# Antibody replacements against an archaeal DUF4258 domain-containing protein

An arginine near the start of a helix is the most distinctive residue of this site, since the heavy and light chains of the starting antibody Fv both converge on it. It belongs to the target, a DUF4258 domain-containing protein from Archaea. All structures and outcomes here are model predictions, with no experiment behind them.

Target sequence: MIVARRILYTRHARQRMILRGISEREVNDALRKGIKRTQDGKIVVSYMYFEVVYVVRGEDVWVITVQFRW

Starting Fv: VH: EVQLVQSGPELKKPGASVKVSCKASGYTFTDYSINWVRQAPGQGLEWMGWIDTDSGATTYADDFKGRFVFSLDTSVSTAYLQISSLKAEDTAVYYCERDDLDDNWGQGTLVTVSS VL: DIQVTQSPSSLSASVGDRVTITCITSTDVGYFLNWYQQKPGKVPKLLISGGSVLQPGVPSRFSGSGSGTDFTLTISSLQPEDVATYYCLQFDLLWSTFGQGTKVEIK

Here is the predicted structure of the unmutated complex.
């Protein structure tokens, strides 16, 4: 059975999302549809024009930051 | 280990200026914002604003627009808070803070403004 | 500005008591609210993220609940080491706002 993970945002991630115009919906789409890699103990998912950096802690997905792909 | 190390205490006269430094180590400085927080003696925490260490963009809380300026020197992984035209009511501990999963605070810098 | 009203301003309770601290925001902030603990003479420490998620190393007697405008921090069984001032912080927009704090003491 696949357990849906809770998606949580650090304050930094929220600030960067707002500053860069990346919505929660777009982050959710990236997490579902993007191409994943590991980097420095974190998961980076690439989707469209941006990347989401996150970790899994227990049953939670913690979005650490967002960044442009370029 | 992530560390934020702030400059030492300052004793100033009204009308002077002060520049508090916050040197980061243990991570890539431009990956995380720096927030500034004030705490006057015996009082609560006040969020002053933040600086995006990648772009240099700043946001100031309304009470801190004017005499309070955030800046960076990314070559030495350091954020600065400058306060001009110091007033007695600026006497406080000033914290820098980096937010991620496990928040990190500087040790605080006491700025005392007295005649 | 988003106003954050924290209550009570102070409380005194016995060891083992259940303690409840509330924060009410002037606008809907979703889940974008954190709780901090500041022990006397120490720097603040993040306890609860996103209204309800315990930070690593935080004892399970701490819990957070609520979303939108009404948020609660609960200490299920107060311990001597919990003597501190507790703050909420909203961060829905580019700026943040601390509540005024709740000083918790042992009777």
């Amino acid at each position: 059975m696949i357990v849906a993970r809770r998606i949580l945002y650090t304050r930094h991630a929220r600030q960067r999302m707002i500053l860069r115009g990346i919505s929660e919906r777009e982050v959710n789409d990236a997490l579902r549809k993007g191409i994943k890699r590991t980097q420095d103990g974190k998961i980076v998912v690439s989707y469209m024009y941006f990347e989401v950096v996150y970790v899994v802690r227990g049953e939670d997905v913690w979005v650490i930051t967002v960044q442009f792909r370029w | 280990e992530v560390q934020l190390v702030q400059s030492g205490p300052e004793l100033k006269k009204p009308g002077a200026s002060v520049k508090v430094s916050c040197k980061a180590s243990g991570y890539t400085f431009t990956d995380y914002s720096i927030n500034w927080v004030r705490q006057a003696p015996g009082q609560g925490l006040e969020w002053m604003g933040w600086i995006d260490t990648d772009s240099g963009a700043t946001t100031y809380a309304d009470d801190f627009k004017g005499r309070f300026v955030f800046s960076l020197d990314t070559s030495v992984s350091t954020a600065y808070l400058q306060i001009s035209s110091l007033k007695a009511e600026d006497t406080a501990v000033y914290y820098c803070e980096r937010d991620d999963l496990d928040d990190n605070w500087g040790q605080g810098t006491l700025v005392t403004v007295s005649s | 500005d988003i106003q954050v009203t924290q209550s009570p301003s102070s409380l005194s309770a016995s060891v083992g008591d259940r303690v409840t601290i509330t924060c009410i925001t002037s606008t809907d902030v979703g889940y974008f609210l954190n709780w901090y603990q500041q022990k006397p003479g120490k720097v603040p420490k993040l306890l609860i993220s996103g209204g309800s998620v315990l930070q690593p190393g935080v004892p399970s007697r701490f819990s957070g609940s609520g979303s939108g405008t009404d948020f609660t921090l609960t200490i299920s069984s107060l311990q001597p080491e919990d003597v501190a001032t507790y703050y909420c912080l909203q961060f829905d927009l580019l700026w943040s706002t601390f509540g005024q704090g709740t000083k918790v003491e042992i009777k």

Numbering is sequential along each chain, and residues marked heavy or light belong to the antibody. The central arginine is target Arg11. Its helical neighbours include Arg14, Arg16 and Arg20, while nearby strands expose Trp62 and Ile64. The starting Fv is the first running best.

## Design 1: heavy Asp99Asn, light Leu93Gly

With heavy Asp99Asn in CDR-H3 and light Leu93Gly in CDR-L3, predicted affinity rises. The asparagine gives up the salt bridge to target Arg11, yet still lies against it and hydrogen-bonds to the target backbone at Arg11 and His12. Shape and hydrogen bonding may therefore matter more here than charge. Light 93 remains peripheral, and heavy Ser33 gains a hydrogen bond to target Gln15. Both replacements carry forward, with their separate effects unknown.

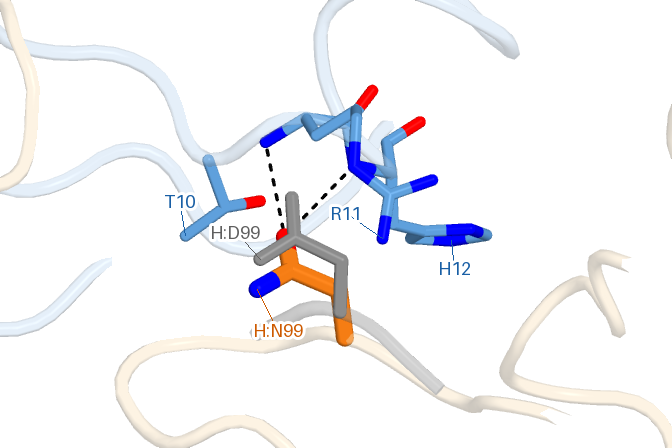
Heavy Asp99Asn beside target Thr10, Arg11 and His12, with the old side chain in gray, the new in orange and target residues in blue. Dashes in these pictures mark polar contacts in a single prediction; the description keeps to bonds found in a majority of the models.

## Design 2: heavy Asp52Val, light Phe91Glu

Heavy Asp52Val in CDR-H2, paired with light Phe91Glu in CDR-L3, underperforms badly in silico. The aspartate forms salt bridges with target Arg16 and Arg20, and the phenylalanine rests against target Arg11 and Arg14. The variant yields no reliable complex, so its contacts are unknown. Losing either the charge pairing or the ring could be responsible.

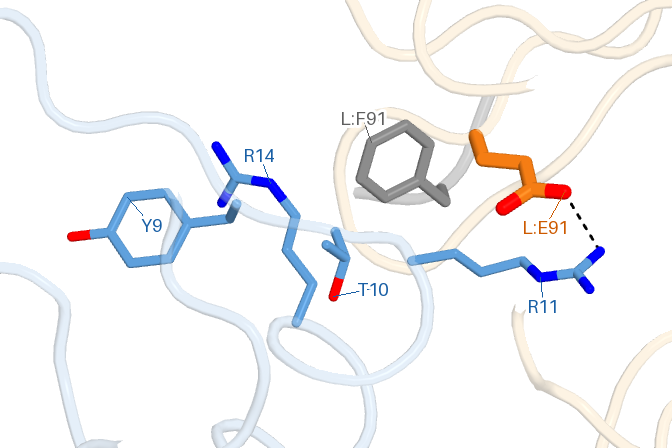
Light Phe91Glu with target Tyr9, Thr10, Arg11 and Arg14.

## Design 3: heavy Asn99Met

Predicted affinity falls with heavy Asn99Met. Methionine stays against target Arg11 but cannot reproduce the amide's hydrogen bonds to the target backbone. Leaving that backbone without a polar partner is the likely cost. Light Phe32 also loses contact with target Glu24.

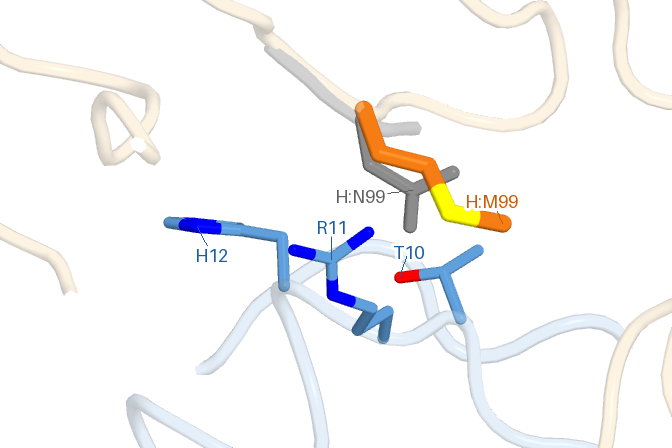
Heavy Asn99Met with target Thr10, Arg11 and His12.

## Design 4: heavy Asp54Thr, heavy Glu97Ile

Combining heavy Asp54Thr in CDR-H2 with heavy Glu97Ile in CDR-H3 makes predicted affinity fall steeply. In the running best, these acids pair with target Arg20 and Arg11, respectively. Neither neutral replacement can form a salt bridge, and the binding mode becomes too uncertain to interpret.

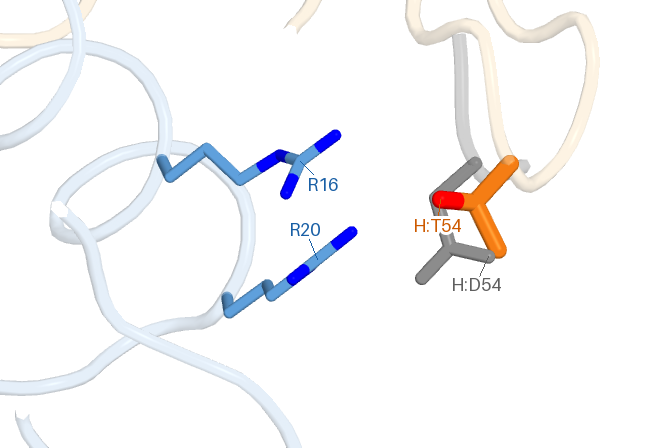
Heavy Asp54Thr near target Arg16 and Arg20, with the variant laid onto the earlier design's pose.

## Design 5: heavy Asn99Tyr

Heavy Asn99Tyr underperforms in silico by a wide margin. No dependable pose emerges, but a bulky ring plausibly cannot fit where asparagine meets the backbone of target Arg11 and His12. Taken with the aspartate and methionine results, this suggests a position suited to short polar side chains.

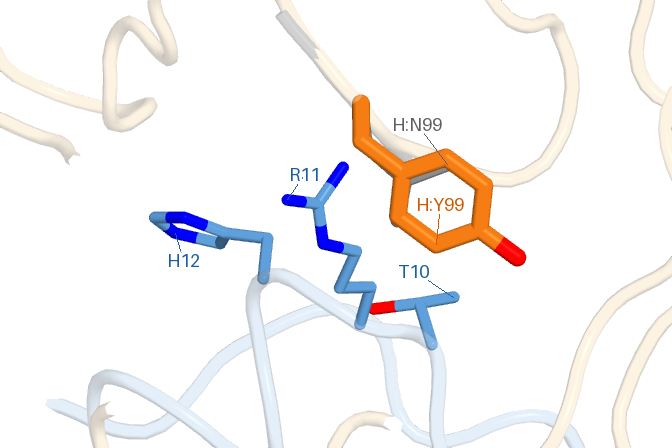
Heavy Asn99Tyr with target Thr10, Arg11 and His12.

## Design 6: light Phe91Leu

Light Phe91Leu lowers predicted affinity. Phenylalanine spans target Arg11 and Arg14, whereas leucine reaches only Arg11. Light Leu89 and light Phe32 also lose their contacts with target Arg11 and Glu24, respectively, though heavy Asp102 gains a salt bridge to target Arg57. A broad aromatic face probably suits these arginines better than a branched aliphatic group.

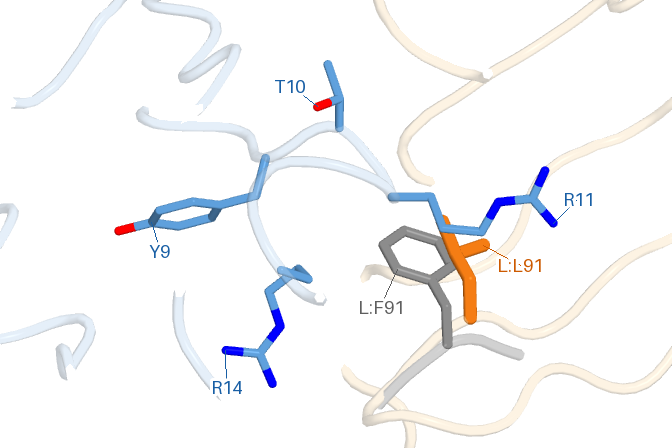
Light Phe91Leu with target Tyr9, Thr10, Arg11 and Arg14.

## Design 7: heavy Leu101Ala, light Ser49Ala

Predicted affinity falls sharply when heavy Leu101Ala in CDR-H3 accompanies light Ser49Ala in the framework. The leucine covers target Val55, Trp62 and Ile64. Alanine leaves that patch and instead hydrogen-bonds through its backbone to target Arg57. Light 49 touches target Trp62 before and after, so lost hydrophobic cover is the likelier cause, although the replacements are not separated.

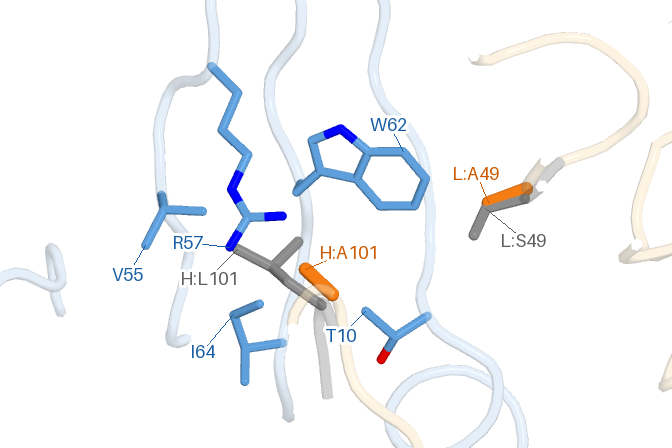
Heavy Leu101Ala and light Ser49Ala with target Thr10, Val55, Arg57, Trp62 and Ile64.

## Design 8: light Asp92Phe

Light Asp92Phe, in CDR-L3, outperforms the running best in silico and carries forward. The salt bridge to target Arg14 gives way to a hydrogen bond from the antibody backbone to the same arginine. The ring shows no packing of its own, so the contacts do not fully explain the gain. Perhaps the aspartate's pairing does not repay the cost of shedding its water.

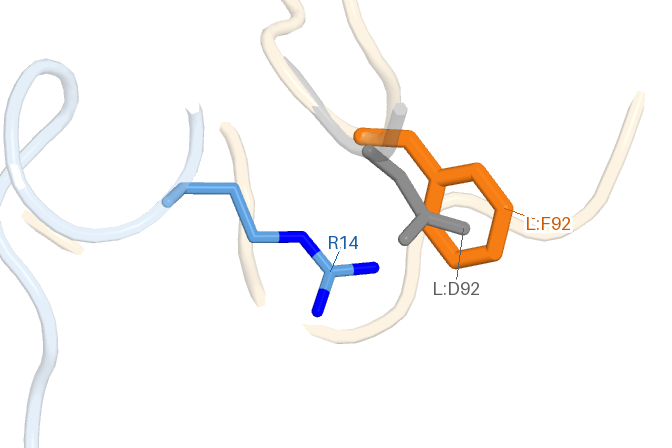
Light Asp92Phe beside target Arg14.

## Design 9: heavy Ala57Met, heavy Leu101Glu, light Phe32Trp, light Phe92Tyr

Together, heavy Ala57Met, heavy Leu101Glu, light Phe32Trp and light Phe92Tyr underperform severely in silico. Heavy 57 in CDR-H2 still meets target Leu19, and light 92 keeps its backbone hydrogen bond. The tryptophan in CDR-L1 retains target Tyr9 and Arg14 and adds Glu24. Heavy Glu101 loses target Val55 and forms a salt bridge with target Arg57, while lying against Trp62 and Ile64. Placing a charge on that hydrophobic patch may be costly, but any of the replacements could contribute.

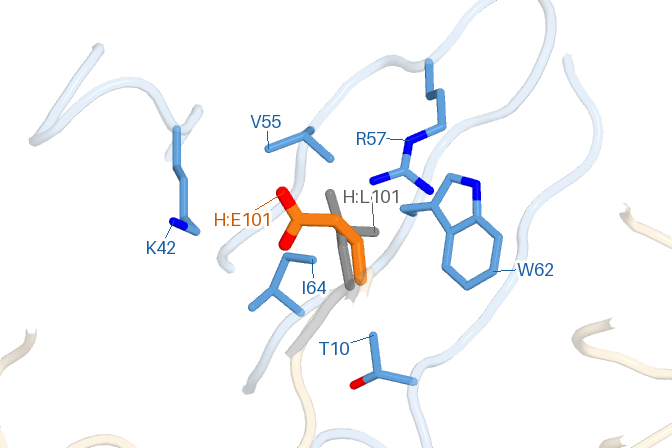
Heavy Leu101Glu with target Thr10, Lys42, Val55, Arg57, Trp62 and Ile64.

## Design 10: heavy Thr58Pro, heavy Asp100Ser, light Ser52Asp, light Phe91Tyr

The set of heavy Thr58Pro, heavy Asp100Ser, light Ser52Asp and light Phe91Tyr raises predicted affinity and becomes the running best. Tyrosine preserves the ring's contacts with target Arg11 and Arg14, adds Thr10, and hydrogen-bonds to the backbone of target Tyr9. In CDR-L2, the new aspartate turns a glancing contact with target Arg6 into a salt bridge.

Heavy 58 stays clear of the target, heavy 100 only brushes it, and heavy Ala57 loses target Leu19. The light replacements offer the clearest explanation, though neither is isolated.

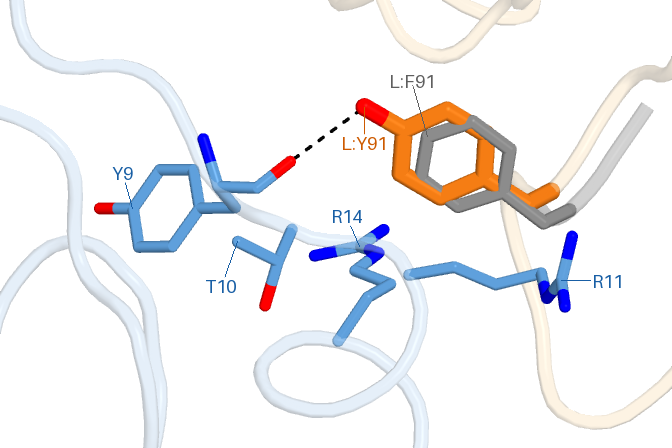
Light Phe91Tyr with target Tyr9, Thr10, Arg11 and Arg14.

## Design 11: heavy Asp54Gly

Heavy Asp54Gly alone brings a large fall in predicted affinity. The salt bridge to target Arg20 disappears, and glycine merely grazes target Arg16. Added loop flexibility may contribute, but the threonine in design 4 also lacks the charge, so an acid appears valuable here.

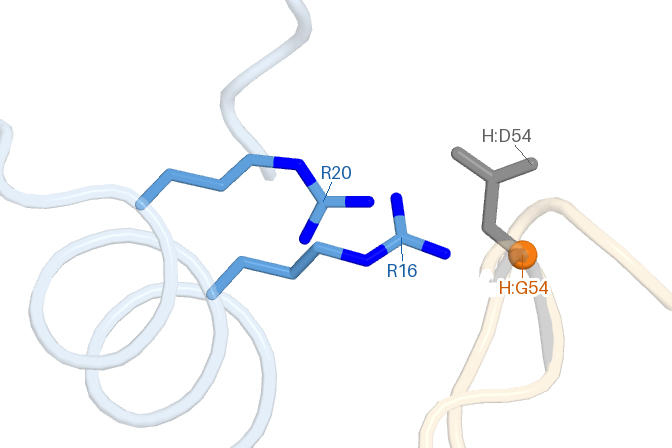
Heavy Asp54Gly with target Arg16 and Arg20.

## Design 12: heavy Ser33Gly, heavy Glu97Thr

With heavy Ser33Gly in CDR-H1 and heavy Glu97Thr, the design underperforms markedly in silico. Glycine keeps the backbone hydrogen bond to target His12 but lacks the hydroxyl that bonds to His12 and Gln15. Threonine, short and neutral, scarcely reaches target Arg11, which the glutamate holds in a salt bridge. Heavy Asn99 also loses its bonds to the target backbone, suggesting that these polar contacts support one another.

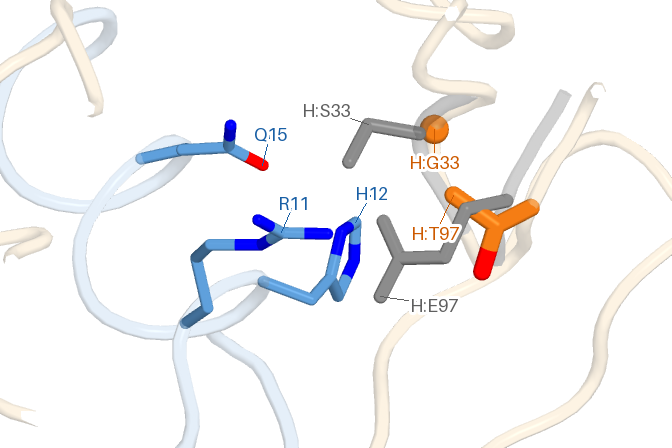
Heavy Ser33Gly and heavy Glu97Thr with target Arg11, His12 and Gln15.

## Design 13: heavy Ser100Asp, light Val53Thr, light Phe92Asp, light Ser96Val

Predicted affinity falls for the combination of heavy Ser100Asp, light Val53Thr, light Phe92Asp and light Ser96Val. Heavy 100 and light 96 remain marginal contacts. Light 53 in CDR-L2 still meets target Trp62, now with a more polar side chain, and light Leu89 loses target Arg11. Light Asp92 regains its salt bridge to target Arg14 in place of the backbone hydrogen bond. That reversal of design 8 may account for part of the decline.

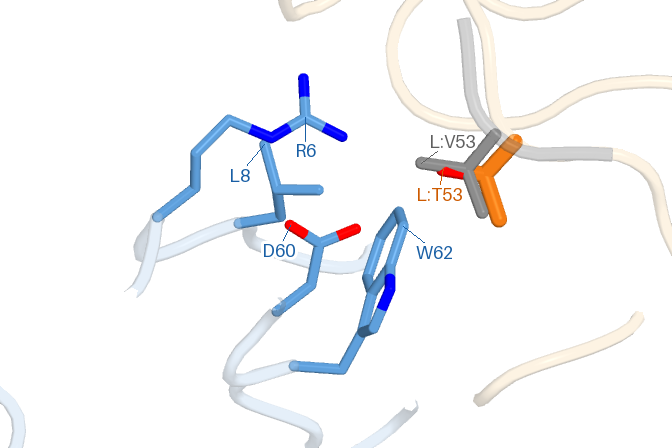
Light Val53Thr with target Arg6, Leu8, Asp60 and Trp62.

## Design 14: heavy Asp52Tyr, light Asp52Gln

Heavy Asp52Tyr with light Asp52Gln sends predicted affinity far lower. The tyrosine lies against target Arg16 and Leu19 but forfeits the salt bridges to Arg16 and Arg20, while the glutamine lets go of target Arg6. Heavy Asp54 switches from target Arg20 to Arg16, and heavy Thr30 and Ser33 lose hydrogen bonds. Charge pairing is lost on both chains, which probably explains the result without showing which loss matters more.

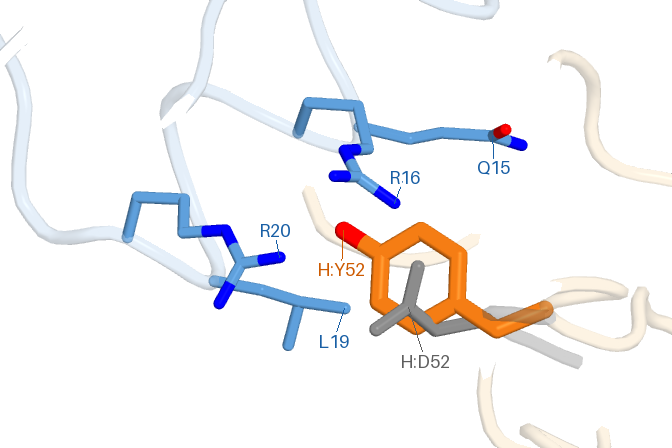
Heavy Asp52Tyr with target Gln15, Arg16, Leu19 and Arg20.

## Design 15: light Leu33Phe

Light Leu33Phe, in CDR-L1, outperforms the running best in silico and is kept. Neither side chain makes lasting contact with the target, but nearby light Tyr31 now rests against target Arg6. The effect is presumably indirect, with the larger residue adjusting how the loop sits.

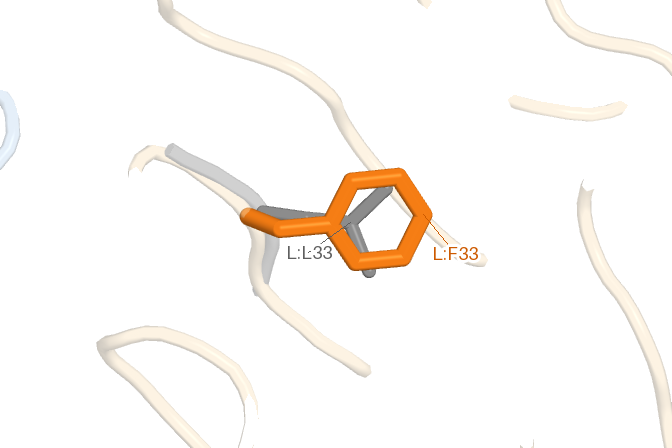
Light Leu33Phe, with no target residue close enough to be drawn.

## Design 16: heavy Ala57Lys

Heavy Ala57Lys leaves predicted affinity essentially unchanged. Lysine reaches target Leu19, which alanine no longer touches, but the added contact brings no evident benefit. The running best keeps its alanine.

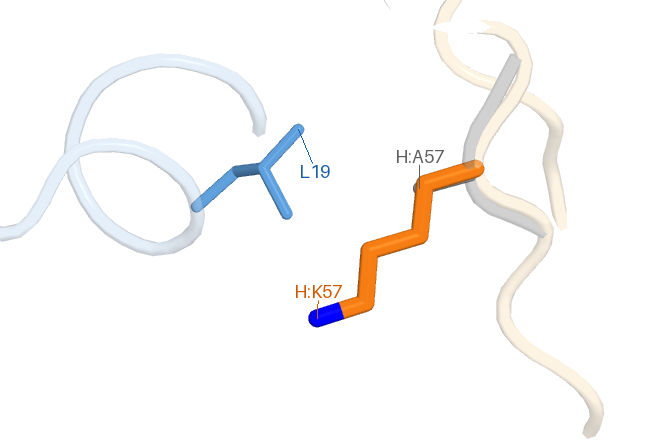
Heavy Ala57Lys beside target Leu19.

## The final design

Design 15 is the best overall. It far outperforms the starting Fv in silico, and its interface is predicted with confidence. It carries heavy Thr58Pro, Asp99Asn and Asp100Ser, together with light Leu33Phe, Ser52Asp, Phe91Tyr, Asp92Phe and Leu93Gly.

Final Fv: VH: EVQLVQSGPELKKPGASVKVSCKASGYTFTDYSINWVRQAPGQGLEWMGWIDTDSGAPTYADDFKGRFVFSLDTSVSTAYLQISSLKAEDTAVYYCERNSLDDNWGQGTLVTVSS VL: DIQVTQSPSSLSASVGDRVTITCITSTDVGYFFNWYQQKPGKVPKLLISGGDVLQPGVPSRFSGSGSGTDFTLTISSLQPEDVATYYCLQYFGLWSTFGQGTKVEIK

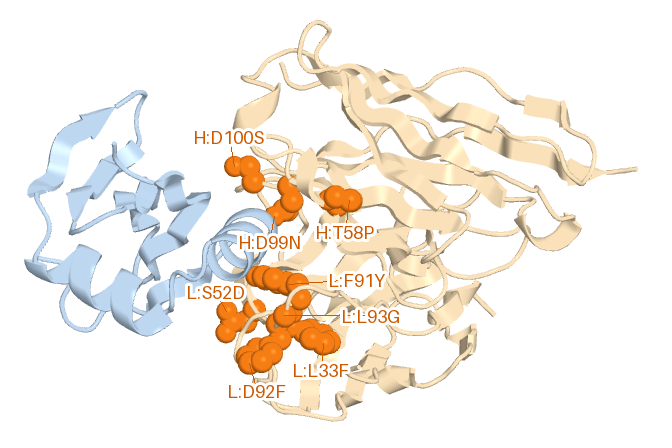
The whole final complex, with the target in pale blue, the antibody in pale orange and side chains that differ from the start as orange spheres.

## What this target wants from a binder

Around target Arg11, the predictions favor a short polar residue at heavy 99 to meet the target backbone, and an aromatic ring at light 91, tyrosine in the best design, to span Arg11 and Arg14. They also favor an acid at heavy 54 for target Arg20.

Grouped replacements give less direct support for acids at heavy 52, heavy 97 and light 52, facing target Arg16 and Arg20, Arg11, and Arg6, respectively. The same caution applies to the hydroxyl of heavy Ser33 and to a sizeable hydrophobic residue at heavy 101 over target Trp62 and Ile64.

Not every arginine calls for another acid: phenylalanine is predicted to serve better than aspartate at light 92, beside target Arg14. Phenylalanine is also favored at light 33, behind the interface. The predictions argue against bulk at heavy 99, losing the ring at light 91, shrinking or charging heavy 101, and stripping the acids from CDR-H2.